Substitutions in a minibinder against sulfopyruvate decarboxylase subunit alpha

A tyrosine on one of the target's helices is the landmark of this site, offering both a ring to pack against and a hydroxyl for hydrogen bonds. The site also includes leucines, helical glycines and a pair of glutamates. The target is sulfopyruvate decarboxylase subunit alpha from Methanococcus maripaludis, and the binder has 67 residues and three helices.

Target sequence: MNASEAVYKAILDSGVDFVTSVPCANLKTVLNYLNDDKDIQHIPVTREEEGIGVCTGAYLGGRKTALLMQNSGLGNSINAIGSLVKVYKIPILIIISHRGDLKEKISAQIPMGQWTKKLLETVEIPYFSPKTPDEAYKLIKDASELSINMEYPVAILLDALYWEHDK

Starting binder: QFYLSPEQFRRVYGGIEKGVFAVGPKTEKKKQAVLSNLNKFLKKYENNGEKDAADFIKRLMVKVKRA

A model of the two together, with the target as the first chain:
């Protein structure tokens, strides 16, 4: 399995059936697989904080949810994580394309890249950073299960080195 | 303190709409299934003493009943 195939298959095999996303370059292939899947409903949103609210409603309506985003979206999601998700104990599998770290060439991406893990720690979201497609498949499935069991989001961070496995 | 903004409520109800009501025809059976699931969350929050979370679920149930 390449990098994108592993992510897609892990989402499917986790029993996730409702996905919100804000598109970005590294997620493009995963989002295309989700759009073609008949068993997963994919809802693109304009802001990541909207994706959190929509996932909350879908979960309360009986769906198993994931949010796919770039790490910069964490910044606009902090309030919704606190005031909605933590207060109401909402599980969400969050898959984050982690820019602004090793191999980053765009200076505007670097601050959020360096802050991503610190912000996740501040809002108490556990996170895991798989290195290979086989590790990502296993960790995404485990993270989905952990999110349900702890009634809170769990994050998977996929950095530039991970996405090299698409090549 | 525990009041959710109108915007957050709209997004949460929008998730029910997109995830359940917008998938095929909207039927009384779908409405009752959503209400049954919301009632499970209501009972959970009431049993845990989480009054503001329970009140939020009650507001969602009212809107679902009128849908």
């Amino acid at each position: 399995m390449n990098a994108s195939e592993a992510v897609y298959k892990a989402i499917l095999d986790s029993g996730v059936d409702f996905v919100t996303s804000v598109p970005c370059a590294n997620l493009k292939t995963v989002l295309n697989y989700l759009n073609d899947d008949k068993d997963i409903q994919h809802i693109p949103v304009t802001r990541e904080e909207e994706g959190i609210g929509v996932c909350t409603g879908a979960y309360l309506g009986g769906r198993k949810t994931a949010l796919l985003m770039q790490n910069s979206g964490l910044g606009n999601s902090i309030n919704a994580i606190g005031s909605l998700v933590k207060v109401y104990k909402i599980p969400i599998l969050i898959i984050i394309s982690h820019r602004g770290d090793l191999k980053e060439k765009i200076s505007a991406q670097i601050p959020m890249g360096q802050w991503t893990k610190k912000l996740l720690e501040t809002v108490e979201i556990p996170y895991f950073s798989p290195k290979t497609p086989d590790e990502a498949y296993k960790l995404i499935k485990d993270a989905s299960e952990l999110s349900i069991n702890m009634e809170y989001p769990v994050a998977i961070l996929l950095d530039a080195l991970y996405w090299e496995h698409d090549k | 303190q525990f009041y959710l903004s109108p915007e957050q409520f709209r997004r949460v109800y929008g998730g029910i709409e997109k995830g359940v009501f917008a998938v095929g025809p909207k039927t009384e059976k779908k409405k009752q299934a959503v209400l049954s699931n919301l009632n499970k969350f209501l009972k959970k929050y009431e049993n845990n003493g989480e009054k503001d979370a329970a009140d939020f679920i009650k507001r969602l149930m009212v809107k679902v009943k009128r849908a």

All structures and binding outcomes here are computed rather than measured. Residues belong to the binder unless marked as the target's.

1. Q8S, Y45L and E50D come together. Q8 in helix 1 hydrogen-bonds to target S83, Y45 in helix 2 contacts target Y88 and bonds to its backbone, and loop residue E50 pairs with target K89. Taken together, they are predicted to disfavor binding, with some doubt, so the start remains the running best. The pose shifts and those polar links disappear, perhaps because the replacements are shorter.

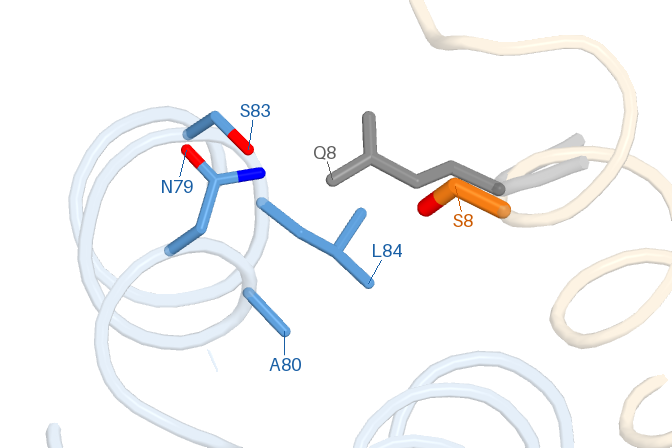
Q8S beside target N79, A80, S83 and L84, with the old side chain gray, the new one orange and target residues blue. Throughout, dashed lines are the polar contacts of just the one model drawn; the text follows the consensus of the predictions, so the two can differ.

2. N47D changes a helix 2 residue with no stable target contact. Given this substitution, the binder is expected to bind no differently, and the change is not kept. The aspartate also finds no partner, which presumably makes its charge unimportant.

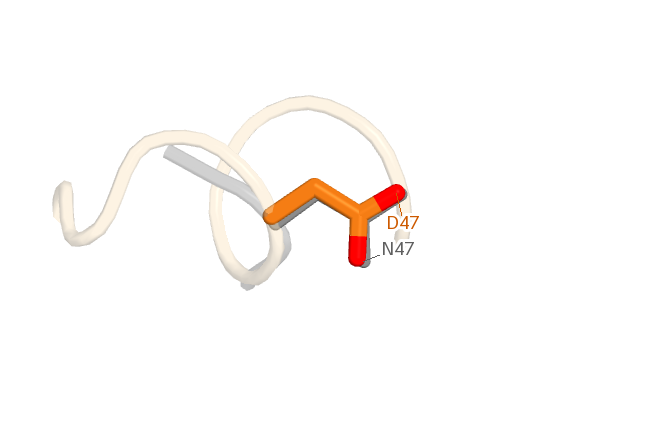
N47D, with no target residue near enough to draw.

3. This mutant combines R11H, V23Y and F41L. In helix 1, R11 forms a salt bridge with target E49 and V23 grazes target Q41 and R63, while F41 in helix 2 rests on target Y59 and L60. The complex is predicted to be about as tight as the running best, which stays. In a shifted pose, H11 lies against target R47 and E49, and L41 against target Y88. New contacts from F2 may offset the lost salt bridge.

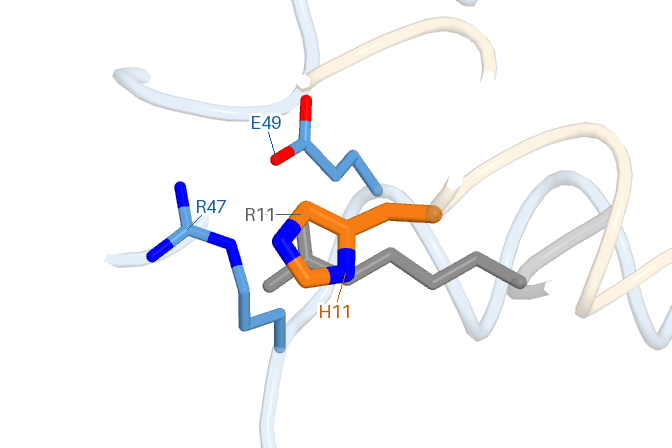
R11H near target R47 and E49, with the old binder laid onto the new pose.

4. Next are Y3F, Q8S and V34I. Q8 bonds to target S83, while Y3 in the opening loop and V34 in helix 2 have no lasting contacts. As a group they are predicted to favor binding, and all enter the running best. S8 now hydrogen-bonds to target E49, while F3 and I34 brush target N79 and G61, respectively. A small hydroxyl suits a carboxylate partner, but serine's contribution is not isolated, and it made no such bond in mutant 1.

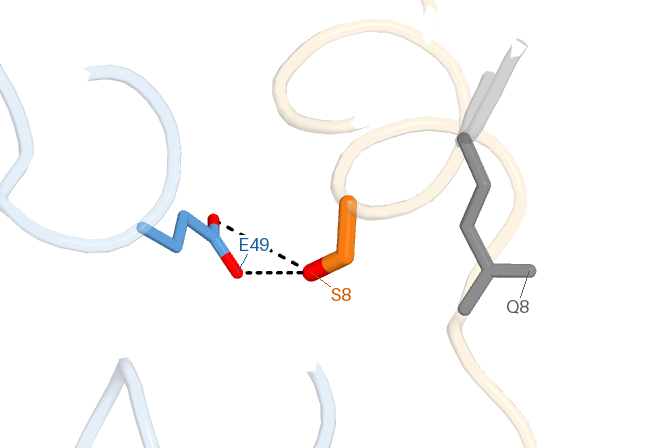
Q8S near target E49, with the old binder laid onto the new pose.

5. S8N, N48E and F56Y alter the serine bonded to target E49, a helix 2 residue skimming target K89, and a helix 3 ring against target Y88. With these, the binder is predicted to bind worse, so they are dropped. E48 gains a salt bridge to target K89, but N8 loses the hydrogen bond and Y56 hardly reaches target Y88. The losses may outweigh the new charge pair.

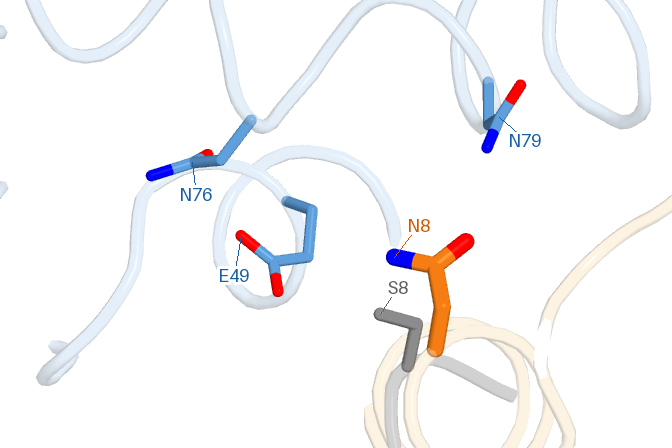
S8N with target E49, N76 and N79.

6. V12R, F41Y and D52M follow. V12 in helix 1 sits against target E49 and A80, F41 against target Y59 and L60, and D52 in helix 3 just reaches target Y88. The modelled complex is less tight than the running best, which stays. R12 bonds to target E49 and S83, and Y41 to target Y59, yet R11 loses packing against target R47 and E49. The neighboring arginines may compete for one glutamate.

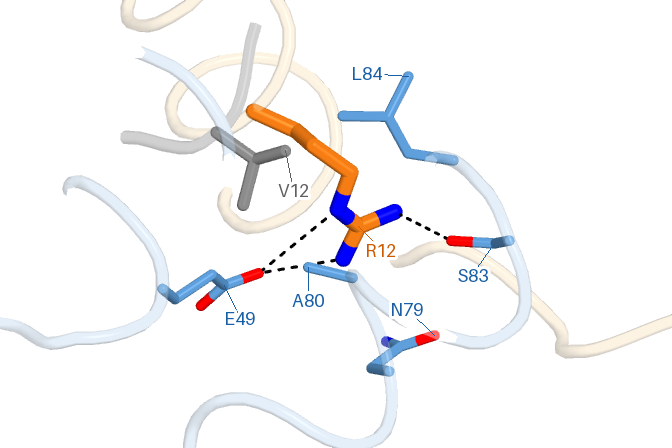
V12R with target E49, N79, A80, S83 and L84.

7. This mutant carries S8Y, A22H and N37Y. S8 bonds to target E49, A22 in helix 1 meets target F18 and Q41, and N37 in helix 2 lies on target G61. Together they are predicted to disfavor binding strongly and are discarded. No reliable binding pose emerges, so contacts cannot explain the result, though crowding by larger rings is plausible.

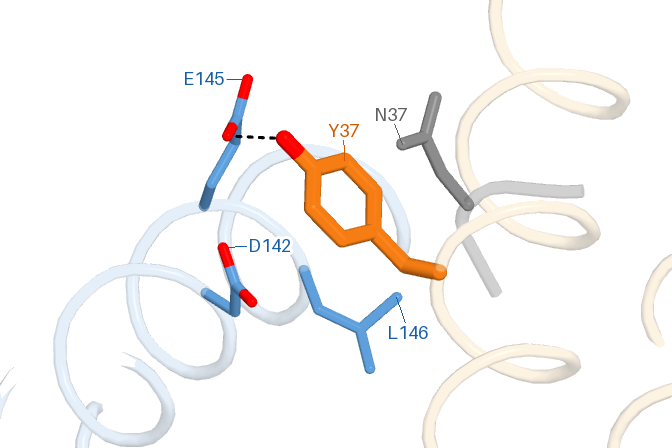
N37Y with target D142, E145 and L146, with the old binder laid onto the new pose.

8. F21M replaces a helix 1 ring that makes no consistent target contact. With methionine, the binder is expected to bind slightly better, and this becomes the running best. M21 has no steady contact either, so any effect is probably indirect. Elsewhere, V23 gains target F18, and K30 and I34 engage target G61, while N37, L38 and F41 lose some packing.

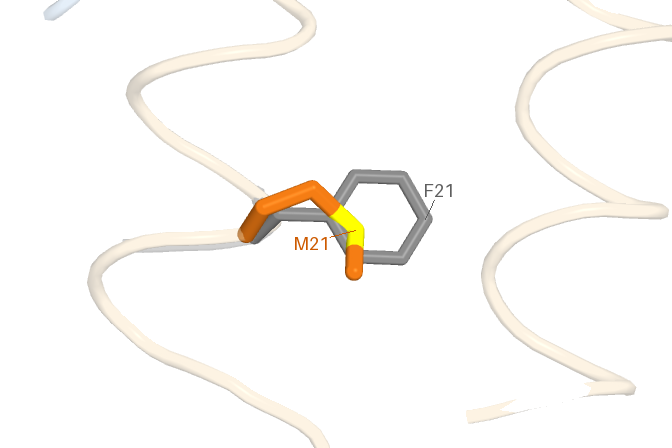
F21M, with no target residue near enough to draw.

9. L4H, K18V and G19M come as a set. Loop residue L4 rests on target N79. In helix 1, K18 lies along target I43 and V54 and pairs with target E50, while G19 lightly touches target F18, V54, G57 and A58. The complex is predicted to be far less tight, and the set is dropped. V18 loses the lysine's contacts, H4 only grazes target N79, and M19 presses into the surface that glycine skimmed. Lost charge pairing and added bulk could both contribute.

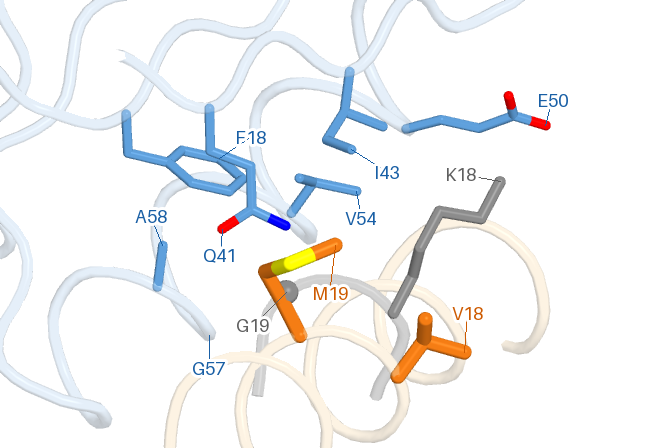
G19M and K18V with target F18, Q41, I43, E50, V54, G57 and A58.

10. E50D shortens the loop glutamate, which now hydrogen-bonds to target Y88. On its own it is predicted to be binding-neutral and is not kept. D50 makes only glancing contact with that tyrosine, suggesting the bond is worth little here.

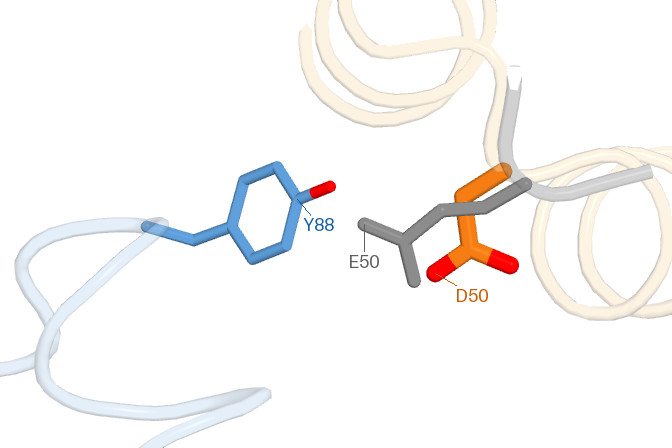
E50D beside target Y88.

11. F3Y restores the original residue where F3 lies against target S83. The binder is expected to bind no differently, so F3 stays. Y3 packs against the same serine, so the hydroxyl seems immaterial. This hints that mutant 4 owed more to Q8S or V34I.

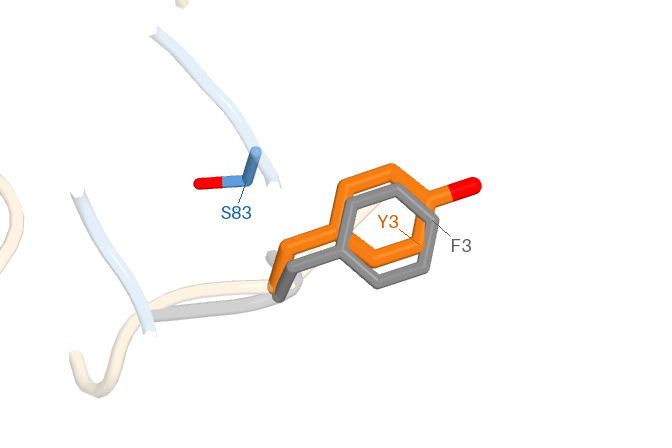
F3Y beside target S83.

12. G19N adds a side chain where helix 1 skims target F18, V54, G57 and A58. The computed complex is far less tight than the running best, and glycine stays. The binder cannot be placed with confidence. As G19M also belonged to a strongly disfavored mutant, lack of room is a reasonable inference.

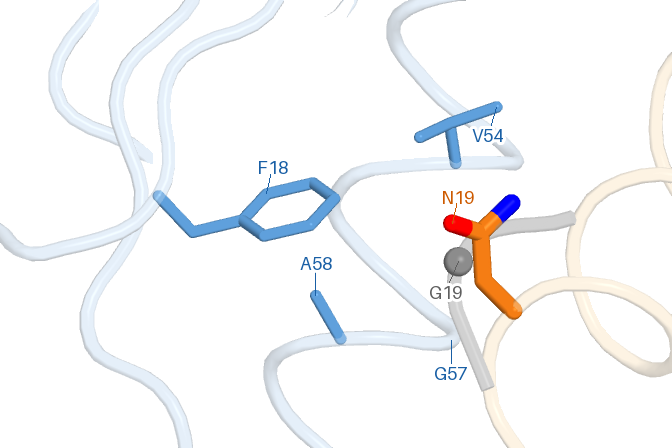
G19N with target F18, V54, G57 and A58.

13. G15I changes the glycine one turn earlier, whose backbone hydrogen-bonds to that of target V54. Taken alone, it is predicted to disfavor binding and is dropped. I15 packs against target E50 and G53, but the pose shifts, and both the backbone bond and the S8 bond to target E49 vanish. The side chain probably wedges the helices apart.

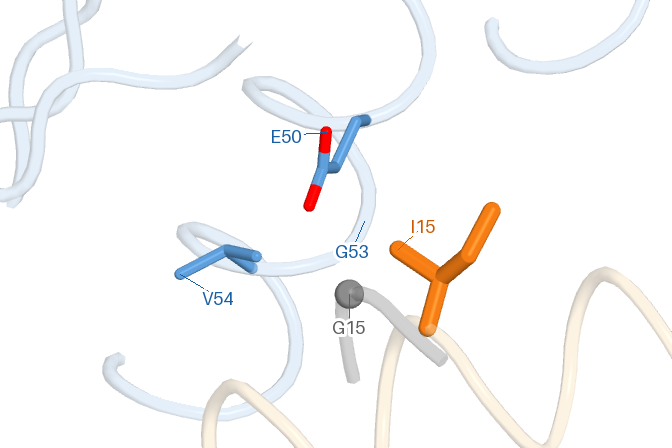
G15I with target E50, G53 and V54.

14. F41L, K44Y and Y45L change helix 2 residues that all contact target Y88, with F41 also reaching target T56, L60, L84 and I90. Given these, the binder is expected to bind about as well, and the running best is unchanged. L41 retreats to target Y88, Y44 covers target V87 and Y88, and L45 has no stable contact. New contacts, including Q1 with target N79, may balance the losses.

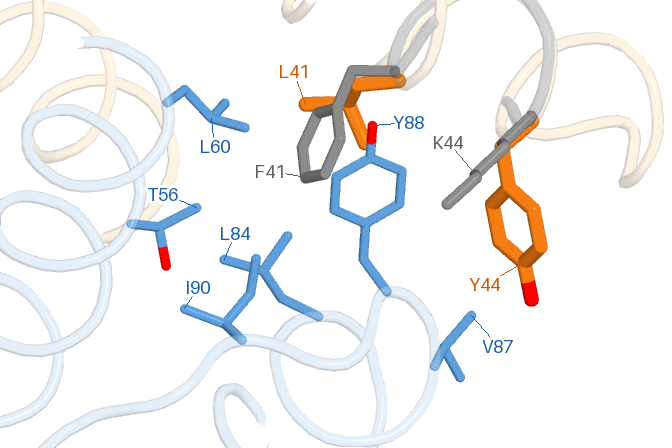
F41L and K44Y with target T56, L60, L84, V87, Y88 and I90.

15. L4S replaces the loop leucine resting on target N79. The complex is expected to be as tight as the running best, which stays. S4 scarcely reaches that asparagine, while F3 picks up target A80. The loop seems able to adjust at little cost.

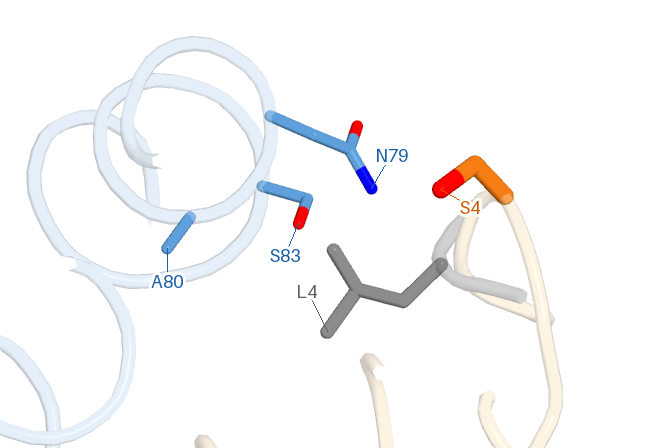
L4S with target N79, A80 and S83.

16. Y45L changes only the helix 2 tyrosine lying against target Y88. By itself it is predicted to favor binding, and it joins the running best. L45 keeps that contact and E50 now packs there too, although F41 loses target T56 and I90. Leucine may let its neighbors settle around the ring. In mutants 1 and 14 it made little contact and brought no net predicted gain, so the benefit seems to depend on context.

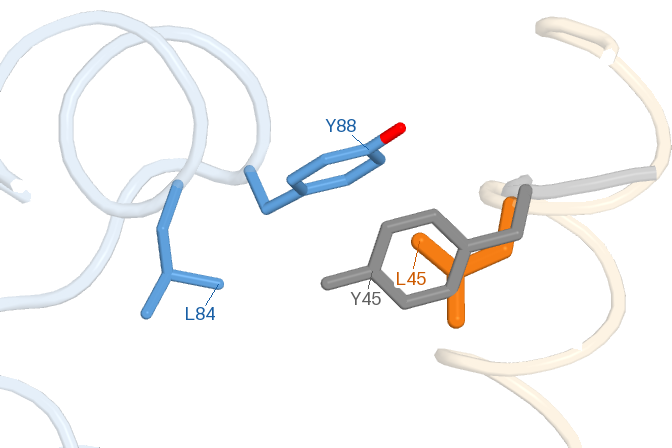
Y45L with target L84 and Y88.

17. G15S, F41L and E50D are combined. G15 bonds to the backbone of target V54, F41 contacts target L60, L84 and Y88, and E50 both bonds to and packs against target Y88. This binder is expected to bind worse, so none is kept. S15 trades the backbone bond for packing against target E50 and G53, L41 retains only target Y88, and D50 keeps the hydrogen bond. The resemblance to G15I makes serine a suspect, though it is not tested alone.

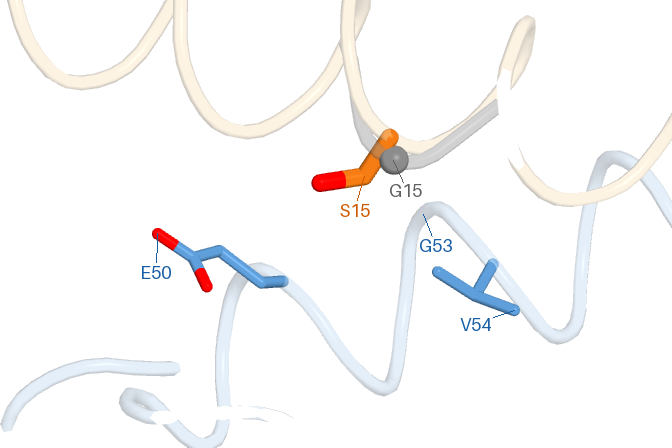
G15S with target E50, G53 and V54.

The overall best is mutant 16, carrying Y3F, Q8S, F21M, V34I and Y45L. It is predicted to bind far better than the start, with a confidently modelled interface.

Final binder: QFFLSPESFRRVYGGIEKGVMAVGPKTEKKKQAILSNLNKFLKKLENNGEKDAADFIKRLMVKVKRA

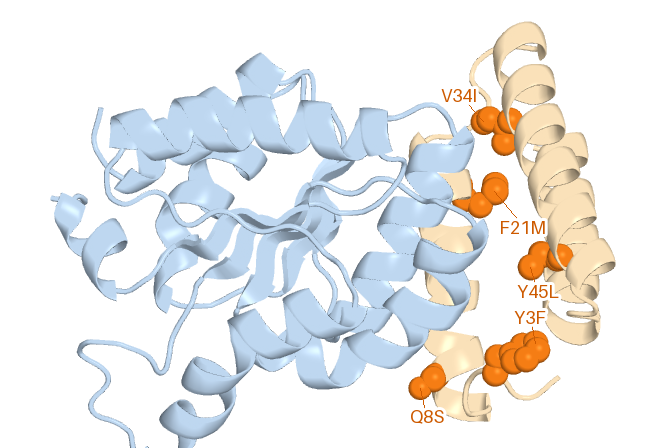
The whole final complex, with the target pale blue, the binder pale orange and side chains that differ from the start as orange spheres.

For this target, the predictions favor a helix 1 that lies very close to the target helix bearing G53, V54 and G57. That means glycine at binder positions 15 and 19, with hydrophobic I16, V20, A22 and V23 packing alongside. The target's glutamates are met by a small hydrogen-bond donor at position 8 and arginine at 11 for target E49, and lysine at 18 for target E50.

On helix 2, the favored arrangement has N37 on target L60, phenylalanine at 41 spanning target L60, L84 and Y88, and leucine at 45 joining K44, N48 and loop residue E50 around target Y88. Positions 3, 4, 47 and 50 appear to tolerate the single substitutions tried. The predictions argue most clearly against adding side chains at 15 or 19. More tentatively, since these changes came in groups, they discourage enlarging positions 8, 12, 22 and 37 or removing the lysine at 18.